# Nanobody design against UPF0147 protein JW754_03795

Target, UPF0147 protein JW754_03795: MTDKVKEAIELLEGILNDRGVPRNIKSSIEESMSTLNDPEESENVKLSTVISILDDASNDPNISLYARTKMWDVVSKLEELNR

Starting nanobody, numbered sequentially along the chain: QVQLQESGGGLVAAGGSLRLSCAASGNTFNIITMGWYRQAPGKERELVASISLAGRANYADSVKGRFTISRDNAKNTVYLAMASLKPEDTAVYYCAASPYYLGAPGAPDEDAWDYWGQGTQVTVSS

Predicted complex (target, then binder):
């Protein structure tokens, strides 16, 4: 497990621990945790998959501003890792 | 299809130390949370410690400060370092694993753990 993937997992667990994030979003993130943990998947695919899931979630018009802002912050950090 | 195998149990004098290991094999990328349970004779099985994929640990109040859980994701192995052991720690210790994040506040239900080891006996003599 690379340092970038390790940091991505830490960021995602931060979302999973946050009571202000809706359950359906947490479920999508739990699914992506399996991808991050897959030794046969490339680092680029791992990070791109997670970014896509969070980006889709942050565009949901029904989530709170708090949850949207949280996800935008995490997406920004993940994109910096994936440059 | 994950298999868990515990090792490291045994007989130890009160005040002693012991380190348990649990190696996972099979479809191990599905393992997100790992943990240790224990069951003393005539008592219900209780959660001792859990650890997330990122290394976030939770402990039962009865073992805080004495036990340390850790995991090596490269080896798919979880450890329980037990120090300052008491006769009350005598139990069969079980390794457990889940494909879900179980690190949120509150103890997870036993039903949340998909995979279980067969257990290893720890006996602490006075």
């Amino acid at each position: 497990m690379t340092d970038k993937v390790k940091e991505a997992i830490e960021l995602l667990e931060g979302i999973l621990n946050d009571r202000g994030v809706p359950r359906n979003i947490k479920s999508s993130i739990e699914e992506s945790m399996s991808t991050l943990n897959d030794p046969e998947e490339s680092e680029n695919v791992k990070l791109s998959t997670v970014i896509s899931i969070l980006d889709d979630a942050s565009n949901d018009p029904n989530i709170s501003l708090y949850a949207r802002t949280k996800m935008w912050d995490v997406v920004s950090k993940l994109e910096e890792l994936n440059r | 299809q994950v298999q868990l195998q515990e090792s490291g149990g045994g007989l130890v004098a009160a005040g002693g130390s012991l380190r348990l290991s649990c190696a996972a094999s099979g479809n191990t990328f599905n393992i997100i949370t790992m943990g240790w349970y224990r069951q003393a004779p005539g008592k219900e099985r209780e959660l001792v410690a859990s650890i997330s994929l990122a290394g976030r640990a939770n402990y039962a109040d009865s073992v805080k400060g004495r036990f340390t859980i850790s995991r090596d994701n490269a080896k798919n192995t979880v450890y329980l370092a037990m120090a300052s052991l008491k006769p009350e720690d005598t139990a069969v210790y079980y390794c457990a694993a889940s494909p879900y994040y179980l690190g949120a506040p509150g103890a997870p239900d036993e039903d949340a753990w998909d995979y279980w080891g067969q257990g290893t006996q720890v006996t602490v003599s006075s």

All structures and binding effects described here were predicted by computation, and none was measured.

## CDR2 and CDR3 around target E13

The first variant changed the nanobody's S to D at position 52, in CDR2, and was predicted to bind far more weakly. S52 had donated a hydrogen bond to target E13, whereas the variant had no reliable placement on the target. Aspartate probably removed that donor and set one negative charge against another.

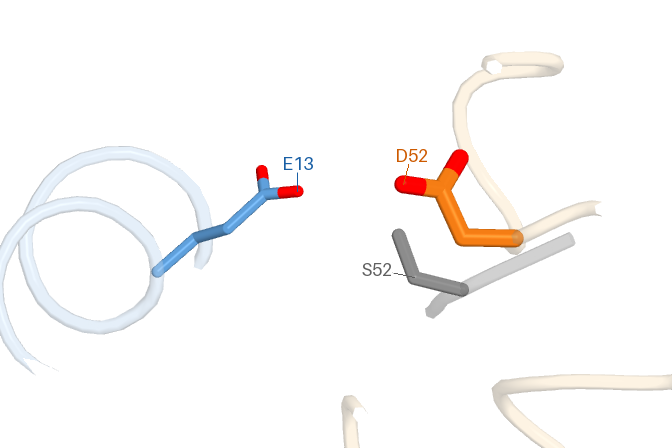
S to D at position 52 beside target E13, with the old side chain in gray, the new one in orange and target residues in blue. Dashes in these pictures mark polar contacts in a single prediction; the text counts only contacts that most of the models share.

With Y to Q at position 101, in CDR3, computed binding fell steeply. The tyrosine had rested against target E13, L16, N17 and E30 and hydrogen-bonded to N17. Glutamine can form hydrogen bonds but lacks a broad ring, which may be why no dependable complex emerged.

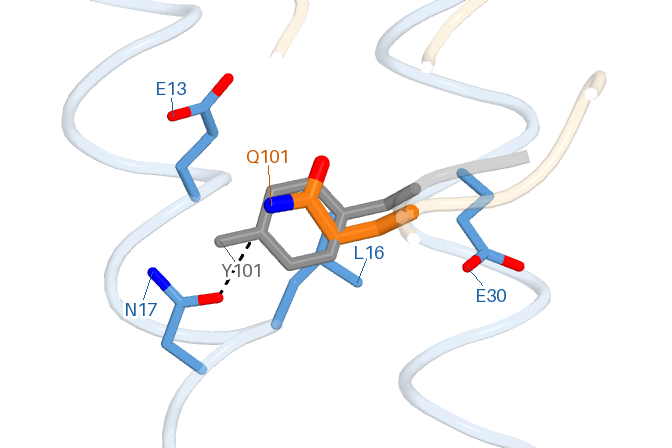
Y to Q at position 101, with target E13, L16, N17 and E30.

Substituting S to N at position 52 also brought a large predicted loss. The binding mode became uncertain, even though asparagine is neutral and could in principle replace the serine's bond to target E13. Its larger amide presumably did not suit the space or the angle.

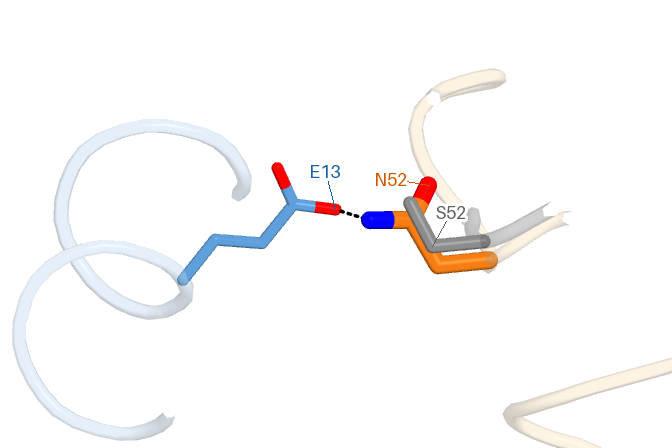
S to N at position 52, with target E13.

The modelled interface deteriorated badly with A to R at position 54, in CDR2. A54 had sat against target E10 and E13, with a backbone hydrogen bond to E13. Arginine complements those acids in charge, yet the variant found no convincing position, suggesting too little room for a long side chain.

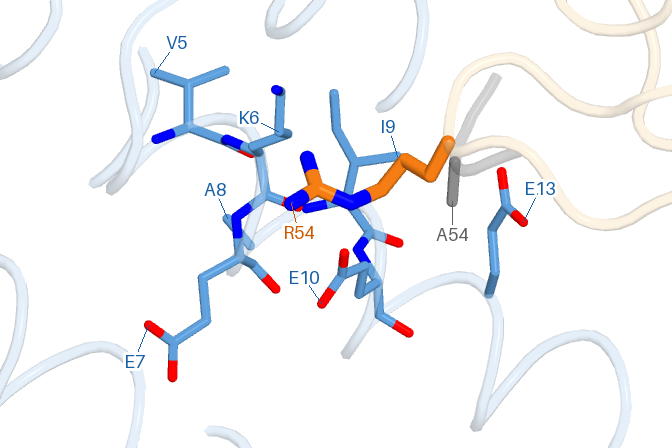
A to R at position 54, laid onto the earlier design's pose, with target residues including K6, I9, E10 and E13.

Changing R to T at position 56, also in CDR2, was predicted to weaken binding. The arginine had lain against target E13 and formed a salt bridge with it, while the short, neutral threonine only grazed E13 and N17. The bond from binder Y101 to target N17 disappeared too, so the cost may have extended beyond the ion pair.

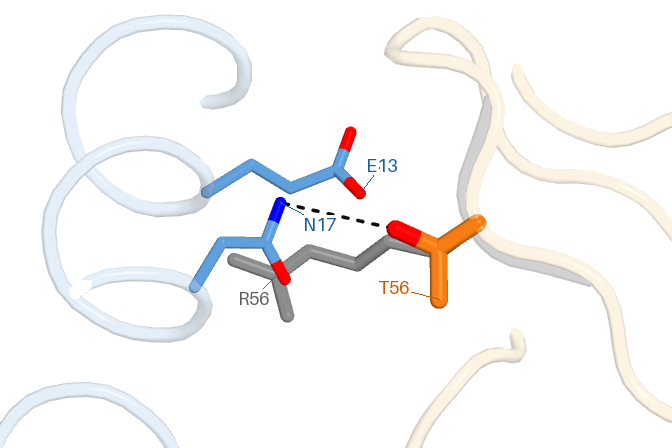
R to T at position 56, with target E13 and N17 and the old binder laid onto the new pose.

L to S at position 53, in CDR2, sent computed binding sharply down. L53 had nestled against target I9, M33 and N37 and made a backbone hydrogen bond with E13. The serine variant could not be placed with confidence, probably because a small polar group cannot cover this largely hydrophobic patch.

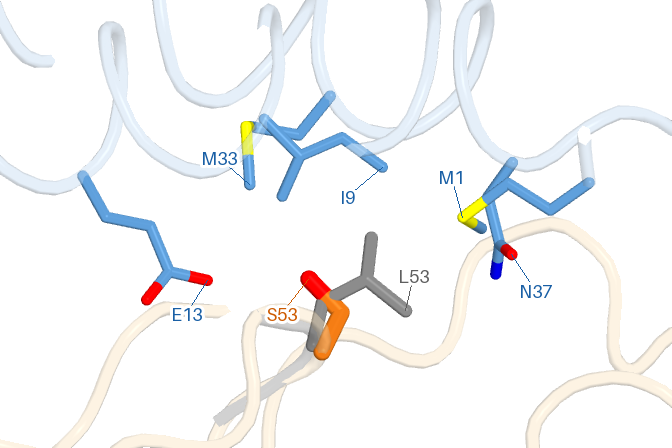
L to S at position 53, laid onto the earlier design's pose, with target M1, I9, E13, M33 and N37.

A variant with Y to M at position 101 was predicted to bind much more weakly. Methionine is hydrophobic, but it offers neither a flat ring to lie on target L16 and its neighbours nor a hydroxyl for N17. No reliable binding mode was found, and the starting nanobody remained the best design so far.

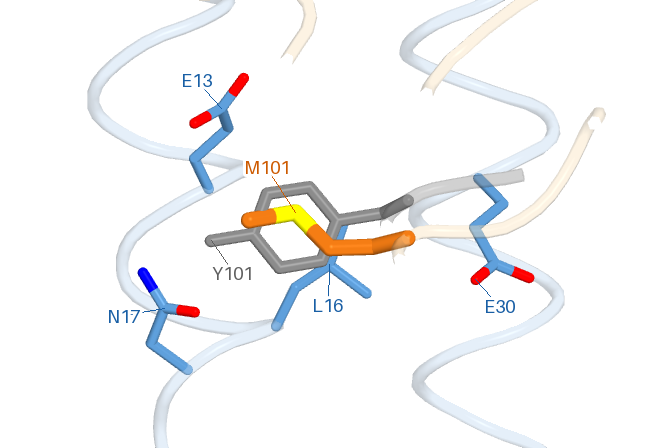
Y to M at position 101, with target E13, L16, N17 and E30.

## CDR3 and the neighbouring CDR2

E to A at position 110, in CDR3, gave a predicted gain and was carried forward. Neither residue touched the target consistently. Elsewhere, binder Y101 gained contact with target M33 and a backbone hydrogen bond with K26, and framework N73 reached target M1, while binder I31 lost its backbone bond with target N37. The effect was presumably indirect, through less repulsion from an acidic target or a shift in the loop.

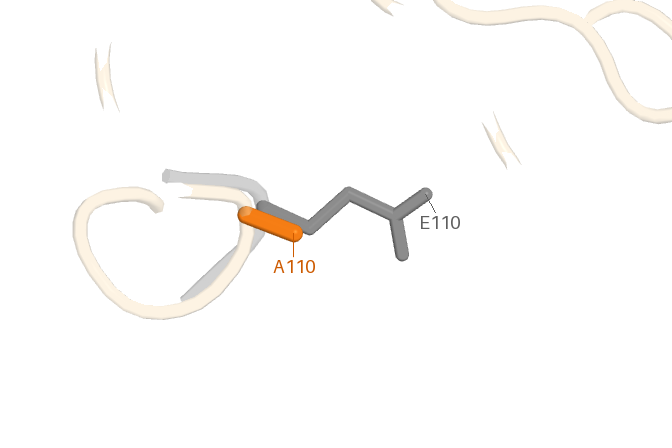
E to A at position 110, with no target residue near enough to be drawn.

On this new background, Y to N at position 101 produced a large predicted loss. Asparagine kept the hydrogen bond to target N17 and the contact with L16, but gave up the packing on E13 and M33 and the backbone bonds with K26 and E30. Binder I31 regained its bond with target N37, while A54 stopped packing on target E13 and Y100 on target E30. The N17 bond apparently could not stand in for the ring.

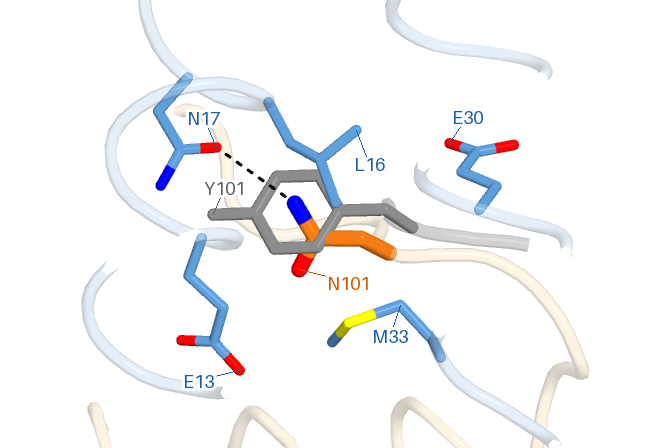
Y to N at position 101, with target E13, L16, N17, E30 and M33.

Computed binding dropped heavily with A to N at position 54. The alanine's close fit against target E10 and E13 gave way to an uncertain placement. Since both a charged and a neutral replacement had fared poorly, size seemed the likeliest obstacle.

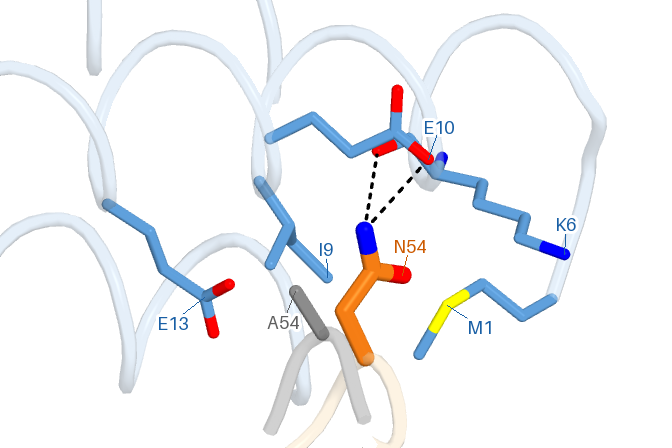
A to N at position 54, with target M1, K6, I9, E10 and E13.

Y to F at position 101 was predicted to weaken binding greatly. Phenylalanine still lay against target E13, L16 and N17, but the hydrogen bond to N17 was gone, as were the links to K26, E30 and M33. Binder N73 and Y100 also lost their target contacts, although I31 recovered its bond with target N37. Together with the asparagine variant, this suggested that the site needed both ring and hydroxyl.

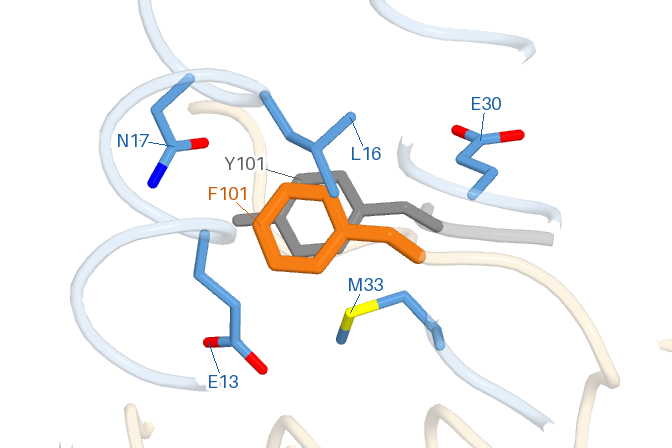
Y to F at position 101, with target E13, L16, N17, E30 and M33.

## CDR1 beside target S34 and N37

The modelled interface deteriorated severely with N to V at position 30, in CDR1. Valine packed against target S34 and N37, where asparagine had only brushed S34, and binder I32 gained contact with target E30. However, binder Y101 lost its links to target K26 and M33. The extra local packing may have come at the expense of the fit of CDR3.

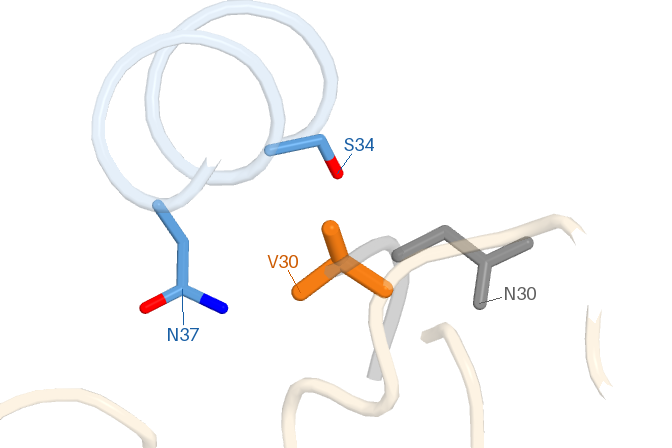
N to V at position 30, with target S34 and N37.

Next door, I to A at position 31 lowered computed binding. Isoleucine had only skimmed target N37, and alanine made no lasting contact. Binder N73 parted from target M1, and Y101 lost its backbone bond with target K26. The isoleucine may have mattered by supporting the loop's shape.

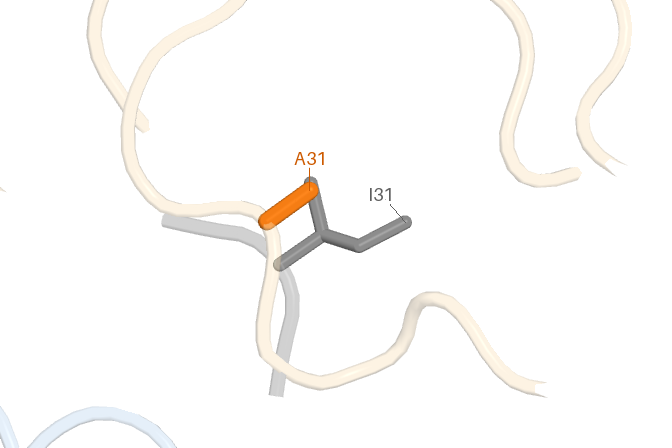
I to A at position 31, with no target residue near enough to be drawn.

## The centre of the CDR2 and CDR3 surface

With S to T at position 52, the nanobody was predicted to bind more tightly. Threonine preserved the hydrogen bond to target E13, and binder I32 gained contact with target E30. The added methyl group may have steadied the hydroxyl without the bulk of an amide. This variant, which also carried A110, became the best design so far.

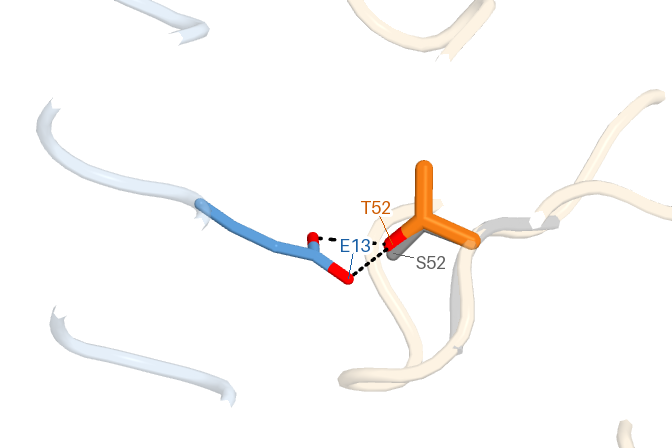
S to T at position 52, with target E13.

A large predicted loss followed Y to V at position 101. The tyrosine had spanned the target from E13, L16 and N17 across to K26, E30 and M33, and the valine variant had no trustworthy placement. A short, branched side chain probably could neither cover that surface nor bond to N17.

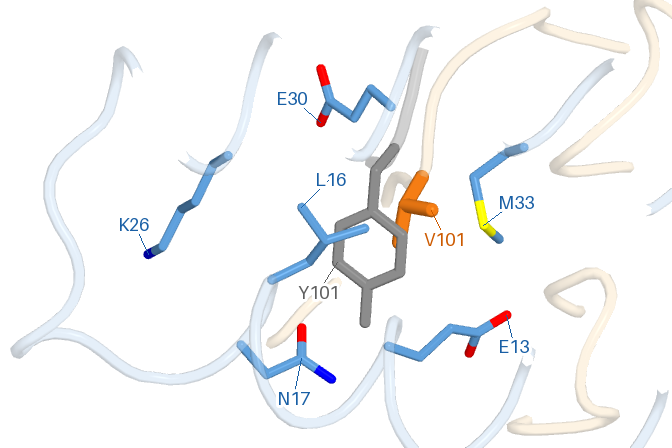
Y to V at position 101, with target E13, L16, N17, K26, E30 and M33.

The variant with G to T at position 103, in CDR3, was predicted to bind more weakly. Glycine had made glancing contact with target N17 and threonine made no steady contact, while binder R56 gained packing on target E13. These contacts do not explain the loss, though the loop may have relied on glycine's backbone freedom.

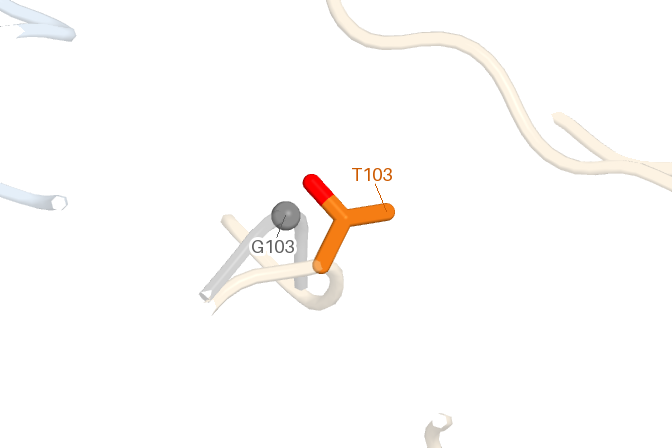
G to T at position 103, with no target residue near enough to be drawn.

L to T at position 53 made computed binding go far down. As with serine, no reliable complex was obtained. Threonine adds some nonpolar surface, but it was probably still too short and polar to replace leucine against target I9, M33 and N37.

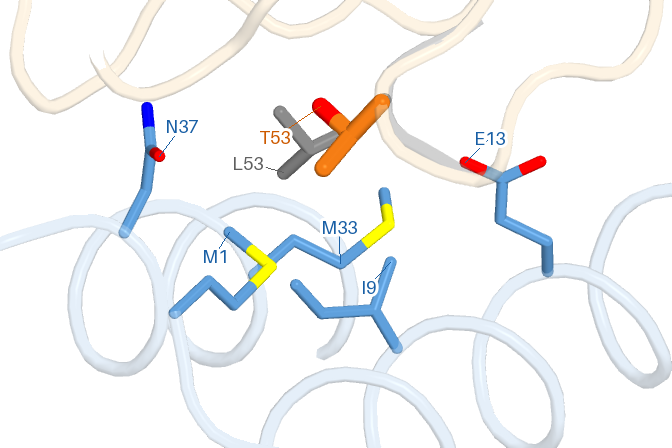
L to T at position 53, laid onto the earlier design's pose, with target M1, I9, E13, M33 and N37.

## CDR1 and CDR2 at the target's acidic residues

The modelled interface improved with F to R at position 29, in CDR1, and the substitution was kept. Phenylalanine had packed on target N37 and D38, with backbone hydrogen bonds to S34 and N37. Arginine retained those bonds, packed on S34 and D38, and added salt bridges with E31 and D38. Binder T28 and I31 gained backbone bonds with target N37, while I32 lost contact with target E30. A long, positive side chain seemed to suit this acidic patch better than a ring.

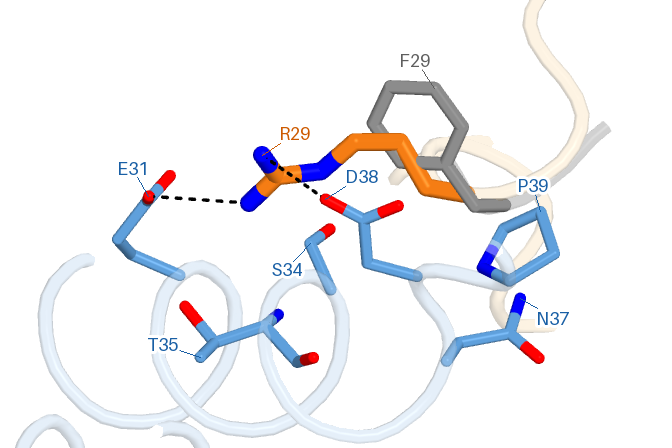
F to R at position 29, with target E31, S34, T35, N37, D38 and P39.

T to V at position 52 was predicted to weaken binding sharply. Valine has nearly the shape of threonine and still touched target E13, but could not hydrogen-bond to it. Binder A54 also lost its packing on target E10 and E13, and R29 its salt bridge with target E31. The hydroxyl therefore appeared to help seat the wider interface.

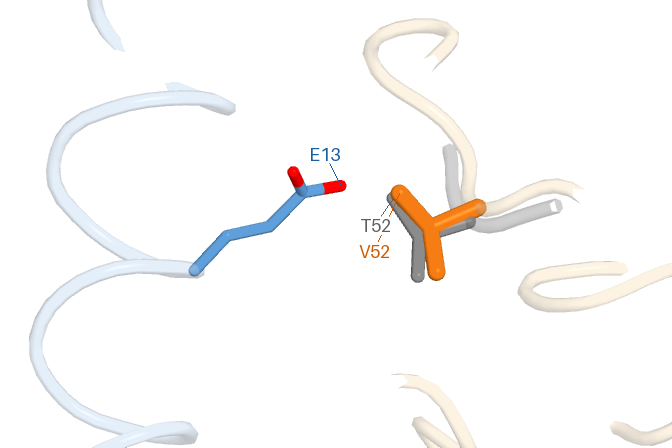
T to V at position 52, with target E13.

## The whole interface

The best design overall combined E to A at position 110, S to T at position 52 and F to R at position 29. It was predicted to bind far more tightly than the starting nanobody, with a confidently modelled interface.

Final nanobody: QVQLQESGGGLVAAGGSLRLSCAASGNTRNIITMGWYRQAPGKERELVASITLAGRANYADSVKGRFTISRDNAKNTVYLAMASLKPEDTAVYYCAASPYYLGAPGAPDADAWDYWGQGTQVTVSS

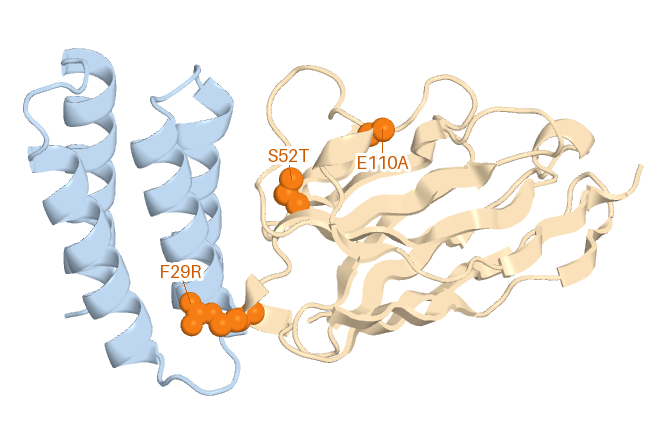
The final complex, with the target in pale blue, the binder in pale orange and the side chains that differ from the start as orange spheres.

## What this target wants from a binder

The predictions favored a closely fitted CDR2 around target E13. Binder position 52 needed a small hydroxyl side chain, preferably threonine. Position 53 needed leucine's hydrophobic bulk against target I9 and M33, and position 54 a side chain as small as alanine. Arginine outperformed threonine at position 56, although in the final model it rested on target N17 and no longer formed the salt bridge with E13.

In CDR3, the predictions favored tyrosine at position 101 over every replacement tried, with its ring against target L16 and M33 and its hydroxyl available to N17. In CDR1, they favored arginine at position 29, paired with target E31 and D38, alongside backbone bonds with S34 and N37. Alanine was preferred to glutamate at binder position 110, away from direct contact.

The models argued against an acid, an amide or a purely nonpolar group at position 52, short polar residues at 53 and larger residues at 54, even with a complementary charge. They also favored leaving binder N30, I31 and G103 in place, since replacing each weakened predicted binding despite how little it touched the target.